Side-chain replacements in a nanobody against 7-cyano-7-deazaguanine reductase

The target is a bacterial NADPH-dependent 7-cyano-7-deazaguanine reductase, an enzyme of queuosine biosynthesis. Its site combines largely nonpolar strands with neighboring loops and helices.

Target sequence: MSNKSAYEDLQKHVRSLKTPEIEVWKNQYPDKPYSVSIEIPEFTCICPKTGLPDFAFIKIEYAPDKCCIELKSFKMYTIFYRNIGIFNEHVINKILEDFVAACKPRWAKISGEFNPRGGIKTVVCREYKRK

Starting nanobody: QVQLQESGGGLVQAGDSLRLSCAASGRTFSELLMGWFRQAPGKEREFVAASRRKTYYADSVKGRFTISRNNAKNTVYLQMNSLKPEDTAVYYCVAIEYPKNRGEPPFPVKVYWGQGTQVTVSS

Predicted complex (target, then binder):
């Protein structure tokens, strides 16, 4: 049996991308089930293939547990992607994972609705539920 | 650091032609992807045309608009022929610089936008 550096190679590309912190604040209604919807109407990232900006409408919905998302920090977090070459599927998954890591919600859902290109419109959706 | 200055917008009648210019400063122009996007009131910003190794056009402008560049003058042009009222928008120049040794996505990209120039096409 051999140990190789394969573990380091698998994570190098992810580690090269440093994202701004998503800040949180204390949920003042932790014993009341409710949800929050956050919309980002003009999300932008760069297509790795064409090099052109992609534009999307992003919606995130979550049920706060102990923490709520601080919106100014989350806005700055999403603006960061305006300068990142990243696939549409990858960016939507990344955003949800970072969102969940920041506020640890009871559940969260994301959808990214990308503007059509070449006659094709892409909608990427993902859900998180705590277990 | 790249600065972009658009010019050439204005008010024209349907069927007219107009040429937009975008001058880039601050670094070697030939390494940049240069392009145009536009945004009409109440609509999302949409792709119009881009130039790097190849030229690319949105379907709605293909055959009517031509992108060209003069690397010696650090300028990209958008020649807009057969203008229609639907072409009314603010036109934004964009410049995109990739790192030389980028890996697989995700990777950082430097993106520069102009302030925009208004094009209005009356019927």
């Amino acid at each position: 049996m051999s140990n190789k550096s394969a573990y380091e190679d698998l994570q190098k590309h992810v580690r090269s991308l440093k994202t701004p912190e998503i800040e949180v604040w204390k949920n003042q209604y932790p014993d009341k089930p409710y949800s929050v919807s956050i919309e980002i109407p003009e999300f932008t990232c760069i297509c790795p293939k064409t090099g052109l900006p992609d534009f999307a409408f992003i919606k995130i919905e979550y049920a706060p547990d102990k923490c709520c998302i601080e919106l100014k920090s989350f806005k700055m977090y999403t603006i960061f992607y305006r300068n990142i070459g990243i696939f549409n599927e990858h960016v939507i998954n990344k955003i949800l994972e970072d969102f969940v890591a920041a506020c640890k919600p009871r559940w969260a859902k994301i959808s990214g609705e990308f503007n059509p290109r070449g006659g094709i419109k892409t909608v990427v959706c993902r859900e998180y539920k705590r277990k | 650091q790249v600065q972009l200055q658009e010019s050439g917008g204005g008010l024209v009648q349907a069927g007219d032609s107009l040429r937009l210019s975008c001058a880039a400063s601050g670094r070697t122009f030939s390494e940049l992807l240069m392009g145009w996007f536009r945004q009409a009131p109440g609509k999302e910003r949409e792709f119009v045309a881009a130039s790097r190794r190849k030229t690319y056009y949105a379907d709605s402008v293909k055959g009517r608009f031509t992108i060209s560049r003069n690397n010696a003058k650090n300028t990209v042009y958008l020649q807009m022929n057969s203008l229609k009222p639907e072409d009314t928008a603010v036109y934004y120049c964009v410049a995109i610089e990739y790192p030389k040794n980028r890996g697989e996505p995700p990777f950082p990209v430097k993106v520069y936008w102009g302030q925009g120039t208004q094009v209005t096409v009356s019927s």

Residues are numbered sequentially along each chain, without an antibody numbering scheme. Initially, the binder's CDR1, CDR2 and framework cover target Gly51 to Phe55, while CDR3 reaches Ile46, Pro48 and the stretch from Asn83 to Phe87. All structures and binding effects are computed, and none has been tested experimentally. Each mutant is built on and compared with the current lead, the best design so far.

With glutamine in place of binder Phe107, predicted binding is much weaker. The CDR3 phenylalanine rests on target Pro48 and Gly85 and shares a backbone hydrogen bond with Gly85. The mutant has no reliable pose, suggesting that a flexible polar side chain cannot substitute for the ring.

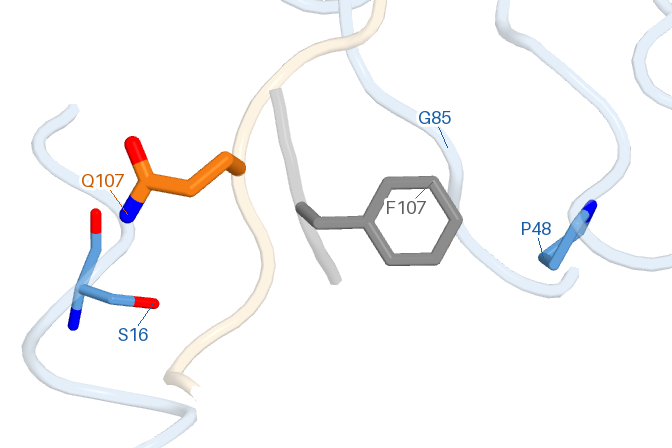
Glutamine (orange) in place of Phe107 (gray), overlaid on the earlier pose, with target Ser16, Pro48 and Gly85 (blue). Only one of the repeated predictions is pictured each time, with dashes for its possible hydrogen bonds; the description keeps to bonds found in a majority of the models.

Phenylalanine in place of Gly103, valine in place of Pro108 and glycine in place of Val109 are together predicted to diminish binding greatly. Of these CDR3 residues, Val109 does most, touching target Ile46 and forming backbone hydrogen bonds with Asn83. Pro108 only grazes the target, and Gly103 has no steady contact. The pose becomes uncertain, and the three effects cannot be separated.

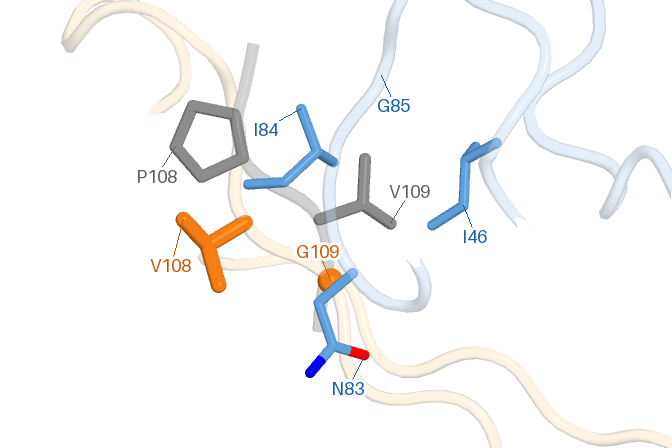
Glycine at 109 and valine at 108, with target Ile46, Asn83, Ile84 and Gly85.

Arginine in place of Gly103 is predicted to be harmless but brings no gain. Neither residue steadily contacts the target, which probably explains the tolerance, although binder Glu104 loses its contact with target His13.

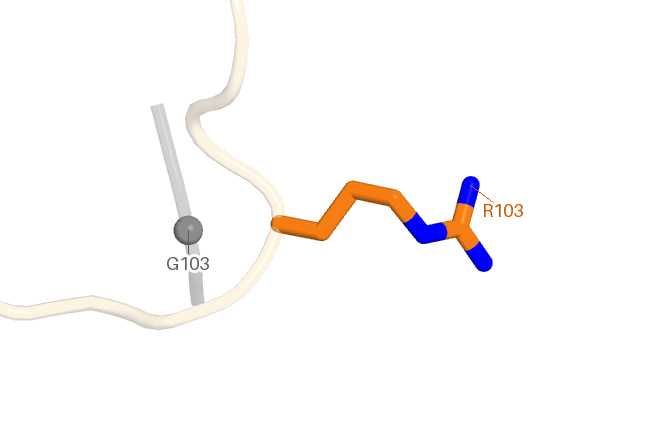
Arginine in place of Gly103, with the old binder overlaid on the new pose and no target residue close enough to draw.

Predicted affinity falls sharply with aspartate in place of Val109. No dependable pose remains. A carboxylate is likely costly to bury against target Ile46, and may also unsettle the backbone pairing with Asn83.

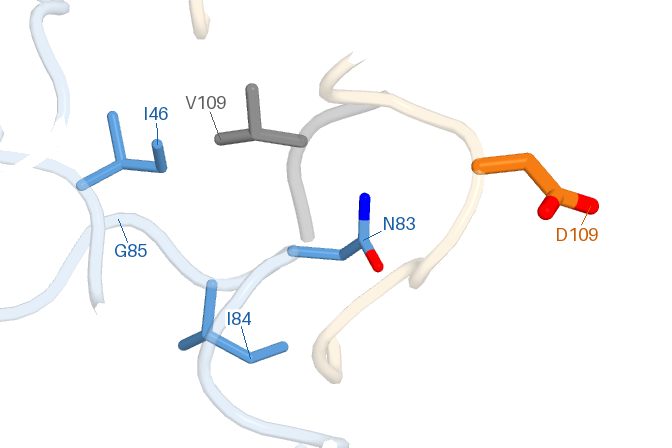
Aspartate in place of Val109, overlaid on the earlier pose near target Ile46 and Asn83.

Glycine in place of Tyr98 is predicted to bind worse. This CDR3 tyrosine lies against target Gly51 and hydrogen-bonds to its backbone. The mutant's placement is uncertain, perhaps because glycine both removes these contacts and loosens the loop.

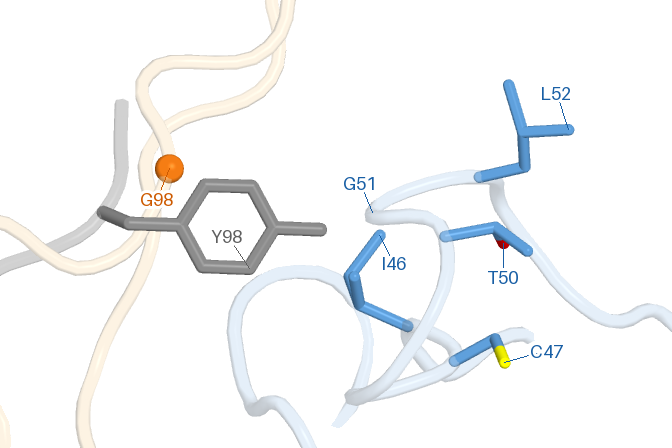
Glycine in place of Tyr98, with target Ile46, Cys47 and Gly51.

Valine in place of Leu33, in CDR1, leaves predicted binding about the same. The smaller aliphatic side chain still meets target Gly51 and Leu52, and binder Val109 gains packing against Asn83. The current lead stays.

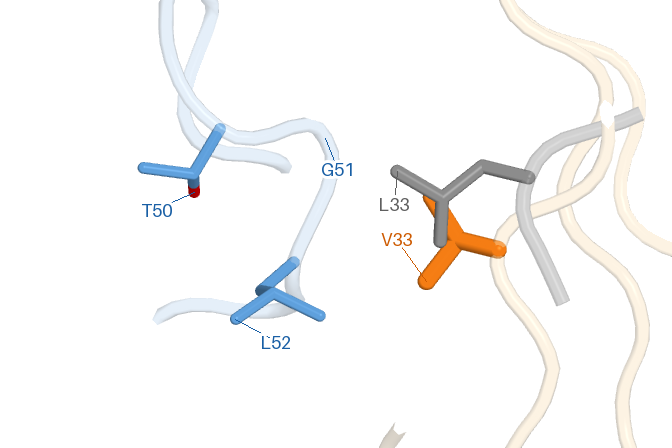
Valine in place of Leu33, with target Thr50, Gly51 and Leu52.

Histidine in place of Leu33 with tyrosine in place of Val111 is predicted to be harmful. The original residues cover target Gly51 and Leu52, and Ile46, respectively. Either larger, more polar ring could fit these nonpolar surfaces poorly, but no trustworthy pose is available to distinguish them.

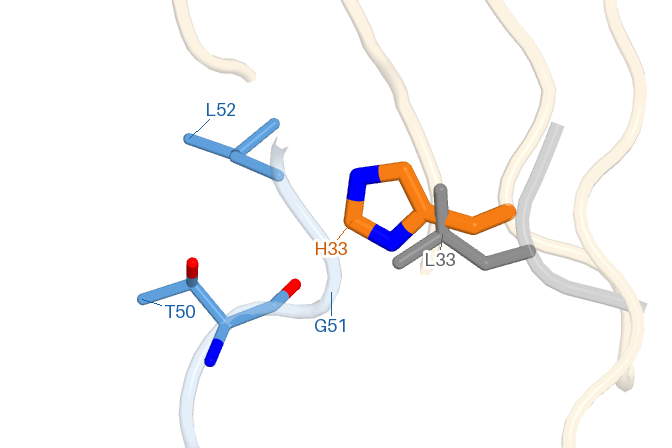
Histidine in place of Leu33, with target Thr50, Gly51 and Leu52.

The mutant with isoleucine in place of Ala50 and asparagine in place of Val109 is predicted to bind far worse. Ala50, in CDR2, touches target Leu52, where isoleucine might crowd the interface, while asparagine would put an amide beside Ile46. The pose is unresolved, and either replacement could be responsible.

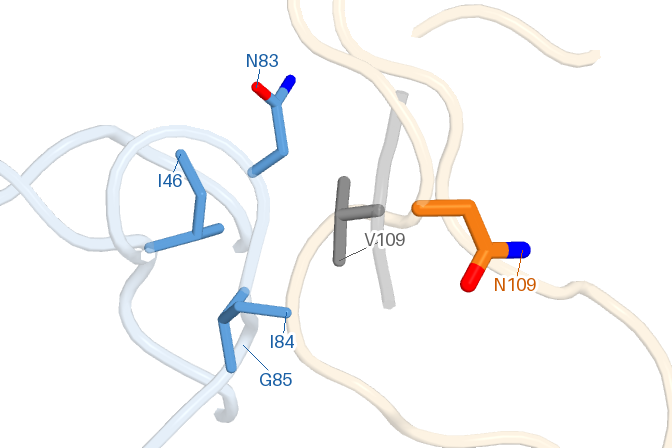
Asparagine in place of Val109, overlaid on the earlier pose near target Ile46 and Asn83.

Asparagine in place of Tyr98, aspartate in place of Pro105 and lysine in place of Phe107 make predicted binding much weaker. Polar or charged groups replace three rings that lay against target Gly51, Pro48, Phe87 and Gly85. Lost nonpolar packing plausibly explains the absence of a reliable pose.

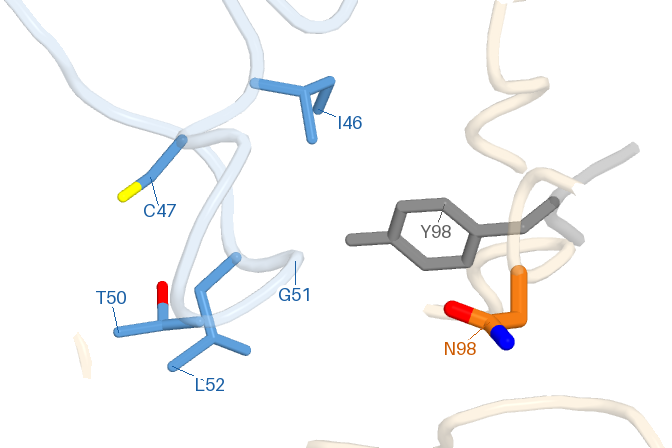
Asparagine in place of Tyr98, overlaid on the earlier pose near target Cys47 and Gly51.

Histidine in place of Val109 is predicted to diminish binding severely. The mutant cannot be placed with confidence. As with aspartate, the result suggests that the space beside target Ile46 suits a compact nonpolar side chain.

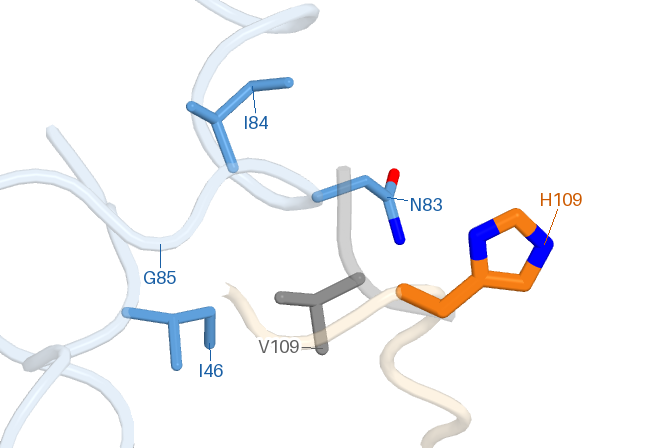
Histidine in place of Val109, overlaid on the earlier pose near target Ile46 and Asn83.

With valine in place of Ile96, in CDR3, predicted affinity rises. Isoleucine sits against target Pro53, whereas the shorter valine only brushes Ile46, Gly51 and Pro53. Binder Val109 gains packing on Asn83, but that also occurred without benefit in the Val33 mutant, so the contacts do not clearly explain the gain. This mutant becomes the current lead.

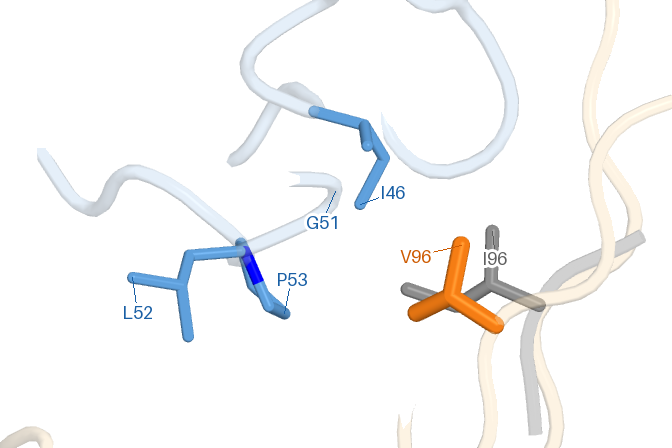
Valine in place of Ile96, with target Ile46, Gly51 and Pro53.

Tryptophan in place of Arg52, phenylalanine in place of Tyr98 and tyrosine in place of Val109 are jointly predicted to be very harmful. In the current lead, Arg52 of CDR2 grazes target Lys49, and Tyr98 hydrogen-bonds to the backbone of Cys47, Pro48 and Gly51. The mutant has no dependable pose. Earlier results make the bulky residue at 109 a suspect, though it is not isolated here.

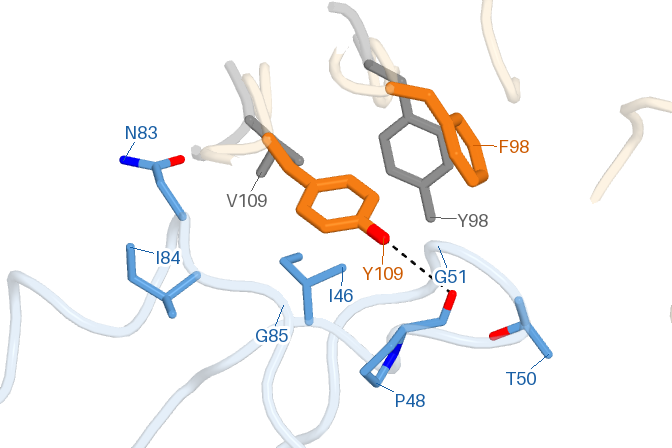
Tyrosine at 109 and phenylalanine at 98, with target Ile46, Pro48, Gly51 and Asn83.

Phenylalanine in place of Pro105 is predicted to bind much worse. Proline fits against target Pro48 and Phe87 while restraining the CDR3 backbone. The mutant's pose is uncertain, possibly because the surrounding loop cannot accommodate the larger ring.

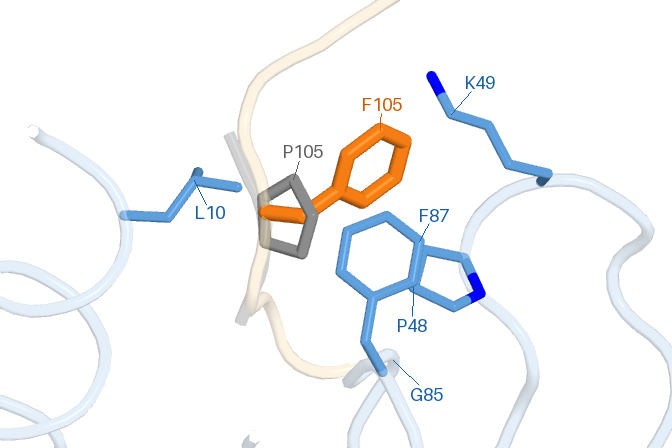
Phenylalanine in place of Pro105, overlaid on the earlier pose near target Pro48 and Phe87.

Phenylalanine in place of Tyr98, phenylalanine in place of Pro105 and methionine in place of Pro106 are together predicted to boost binding. Phe98 trades the hydroxyl's hydrogen bonds for packing on target Ile46, Pro48 and Gly51. Phe105 occupies a different patch, formed by Ile86, His90 and Lys94. Met106 keeps the proline's contacts with Leu17 and Ile86, leaves His13 and Val14, and reaches Ile84 and Lys94. Binder Pro108 now meets Val14 and Leu17, while Val109 loses its packing on Asn83.

Since Phe105 alone is unfavorable, its effect depends on its partners. Removing both prolines may let the loop rearrange. All three replacements enter the current lead.

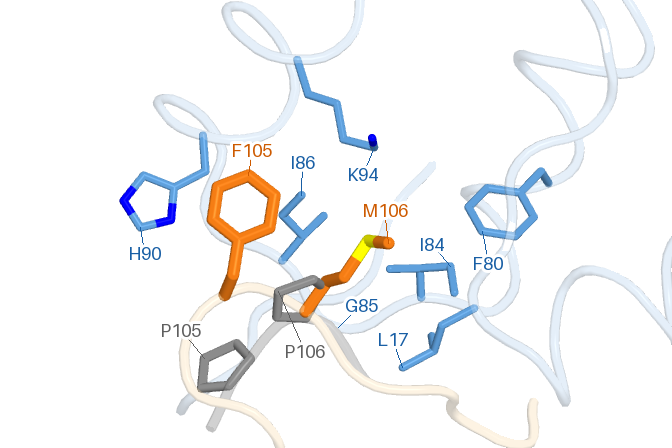
Methionine at 106 and phenylalanine at 105, with target Leu17, Ile84, Ile86, His90 and Lys94.

With isoleucine in place of Val96 and tyrosine in place of Phe107, predicted affinity falls steeply. Tyr107 keeps the contacts with target Pro48 and Gly85, including the backbone hydrogen bond. Ile96 only skims Ile46 and Gly51, where valine had settled against Gly51, and binder Phe98 loses Pro48. Isoleucine was also the less favorable residue at 96 earlier, but these modest shifts do not account for so large a drop.

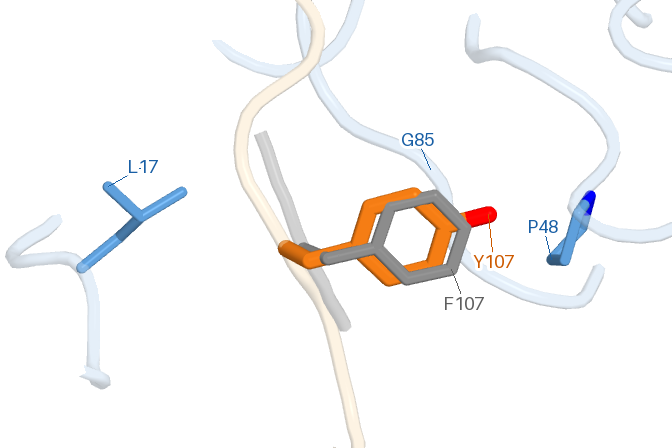
Tyrosine in place of Phe107, with target Leu17, Pro48 and Gly85.

Predicted binding is stronger with proline in place of Phe98 and tyrosine in place of Phe107. Tyr107 again preserves the phenylalanine's contacts, while Pro98 makes no steady contact and binder Val96 leaves target Gly51. Elsewhere, framework Arg45 gains a salt bridge to target Glu42, and Ala50 regains target Leu52. Unlike glycine, proline may hold CDR3 in a useful shape without touching the target, although neither replacement can be credited alone. Both are carried into the current lead.

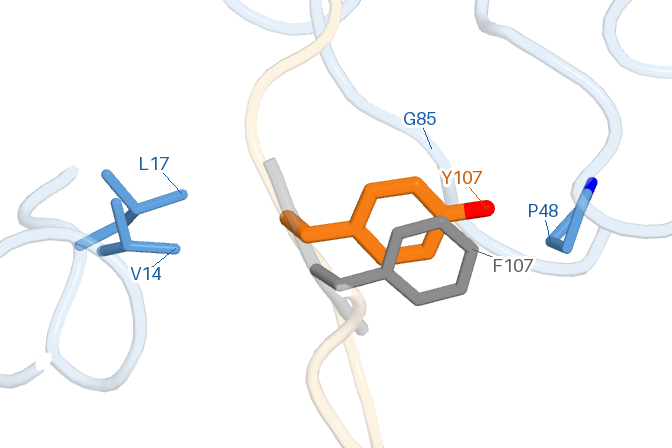
Tyrosine in place of Phe107, with target Val14, Leu17, Pro48 and Gly85.

Phenylalanine in place of Leu33 with leucine in place of Phe105 is predicted to diminish binding greatly. Phe33 loses steady contact with target Gly51 and Leu52, and Leu105 retains His90 but not Ile86 or Lys94. Binder Arg102 also loses its hydrogen bond to the Pro48 backbone. New contacts from binder Arg52, Val94 and Val96 to target Lys49, Pro53 and Gly51 apparently do not compensate.

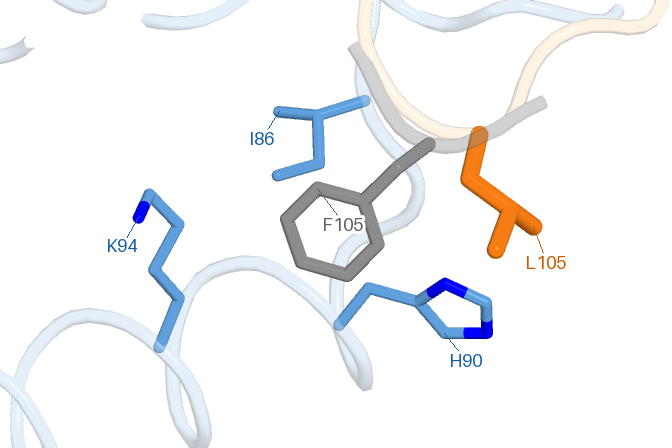
Leucine in place of Phe105, with target Ile86, His90 and Lys94.

The best design overall carries Val96, Pro98, Phe105, Met106 and Tyr107. It is predicted to bind far better than the starting nanobody, with moderate confidence in the modeled interface.

Final nanobody: QVQLQESGGGLVQAGDSLRLSCAASGRTFSELLMGWFRQAPGKEREFVAASRRKTYYADSVKGRFTISRNNAKNTVYLQMNSLKPEDTAVYYCVAVEPPKNRGEFMYPVKVYWGQGTQVTVSS

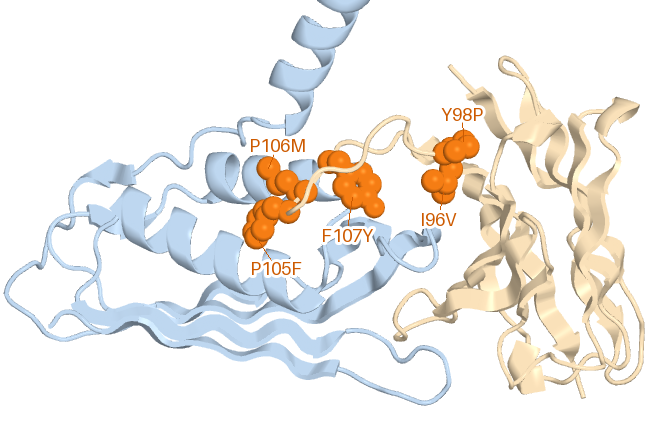
The final complex, with the target pale blue, the binder pale orange and side chains that differ from the start as orange spheres.

The predictions favor nonpolar coverage supported by backbone hydrogen bonds. In the binder, that means valine at 109, beside target Ile46 and paired with Asn83, and an aromatic ring at 107, over Pro48 and Gly85. Phe105 is favored in the company of Met106, the pair spanning target Leu17, Phe80, Ile84, Ile86, His90 and Lys94. Position 33 suits leucine or valine, and 96 favors valine over isoleucine. Position 98 need not contact the target when it is proline, as tested alongside Tyr107. Binder Phe37, Phe47, Ala50 and Trp113 cover target Leu52, Pro53 and Phe55, Val111 adds to the packing on Ile46, and Arg45 and Arg102 supply polar contacts. The predictions argue against polar or bulky residues at 109, flexible polar side chains at 107, glycine at 98, phenylalanine at 105 on its own and, less certainly, rings at 33.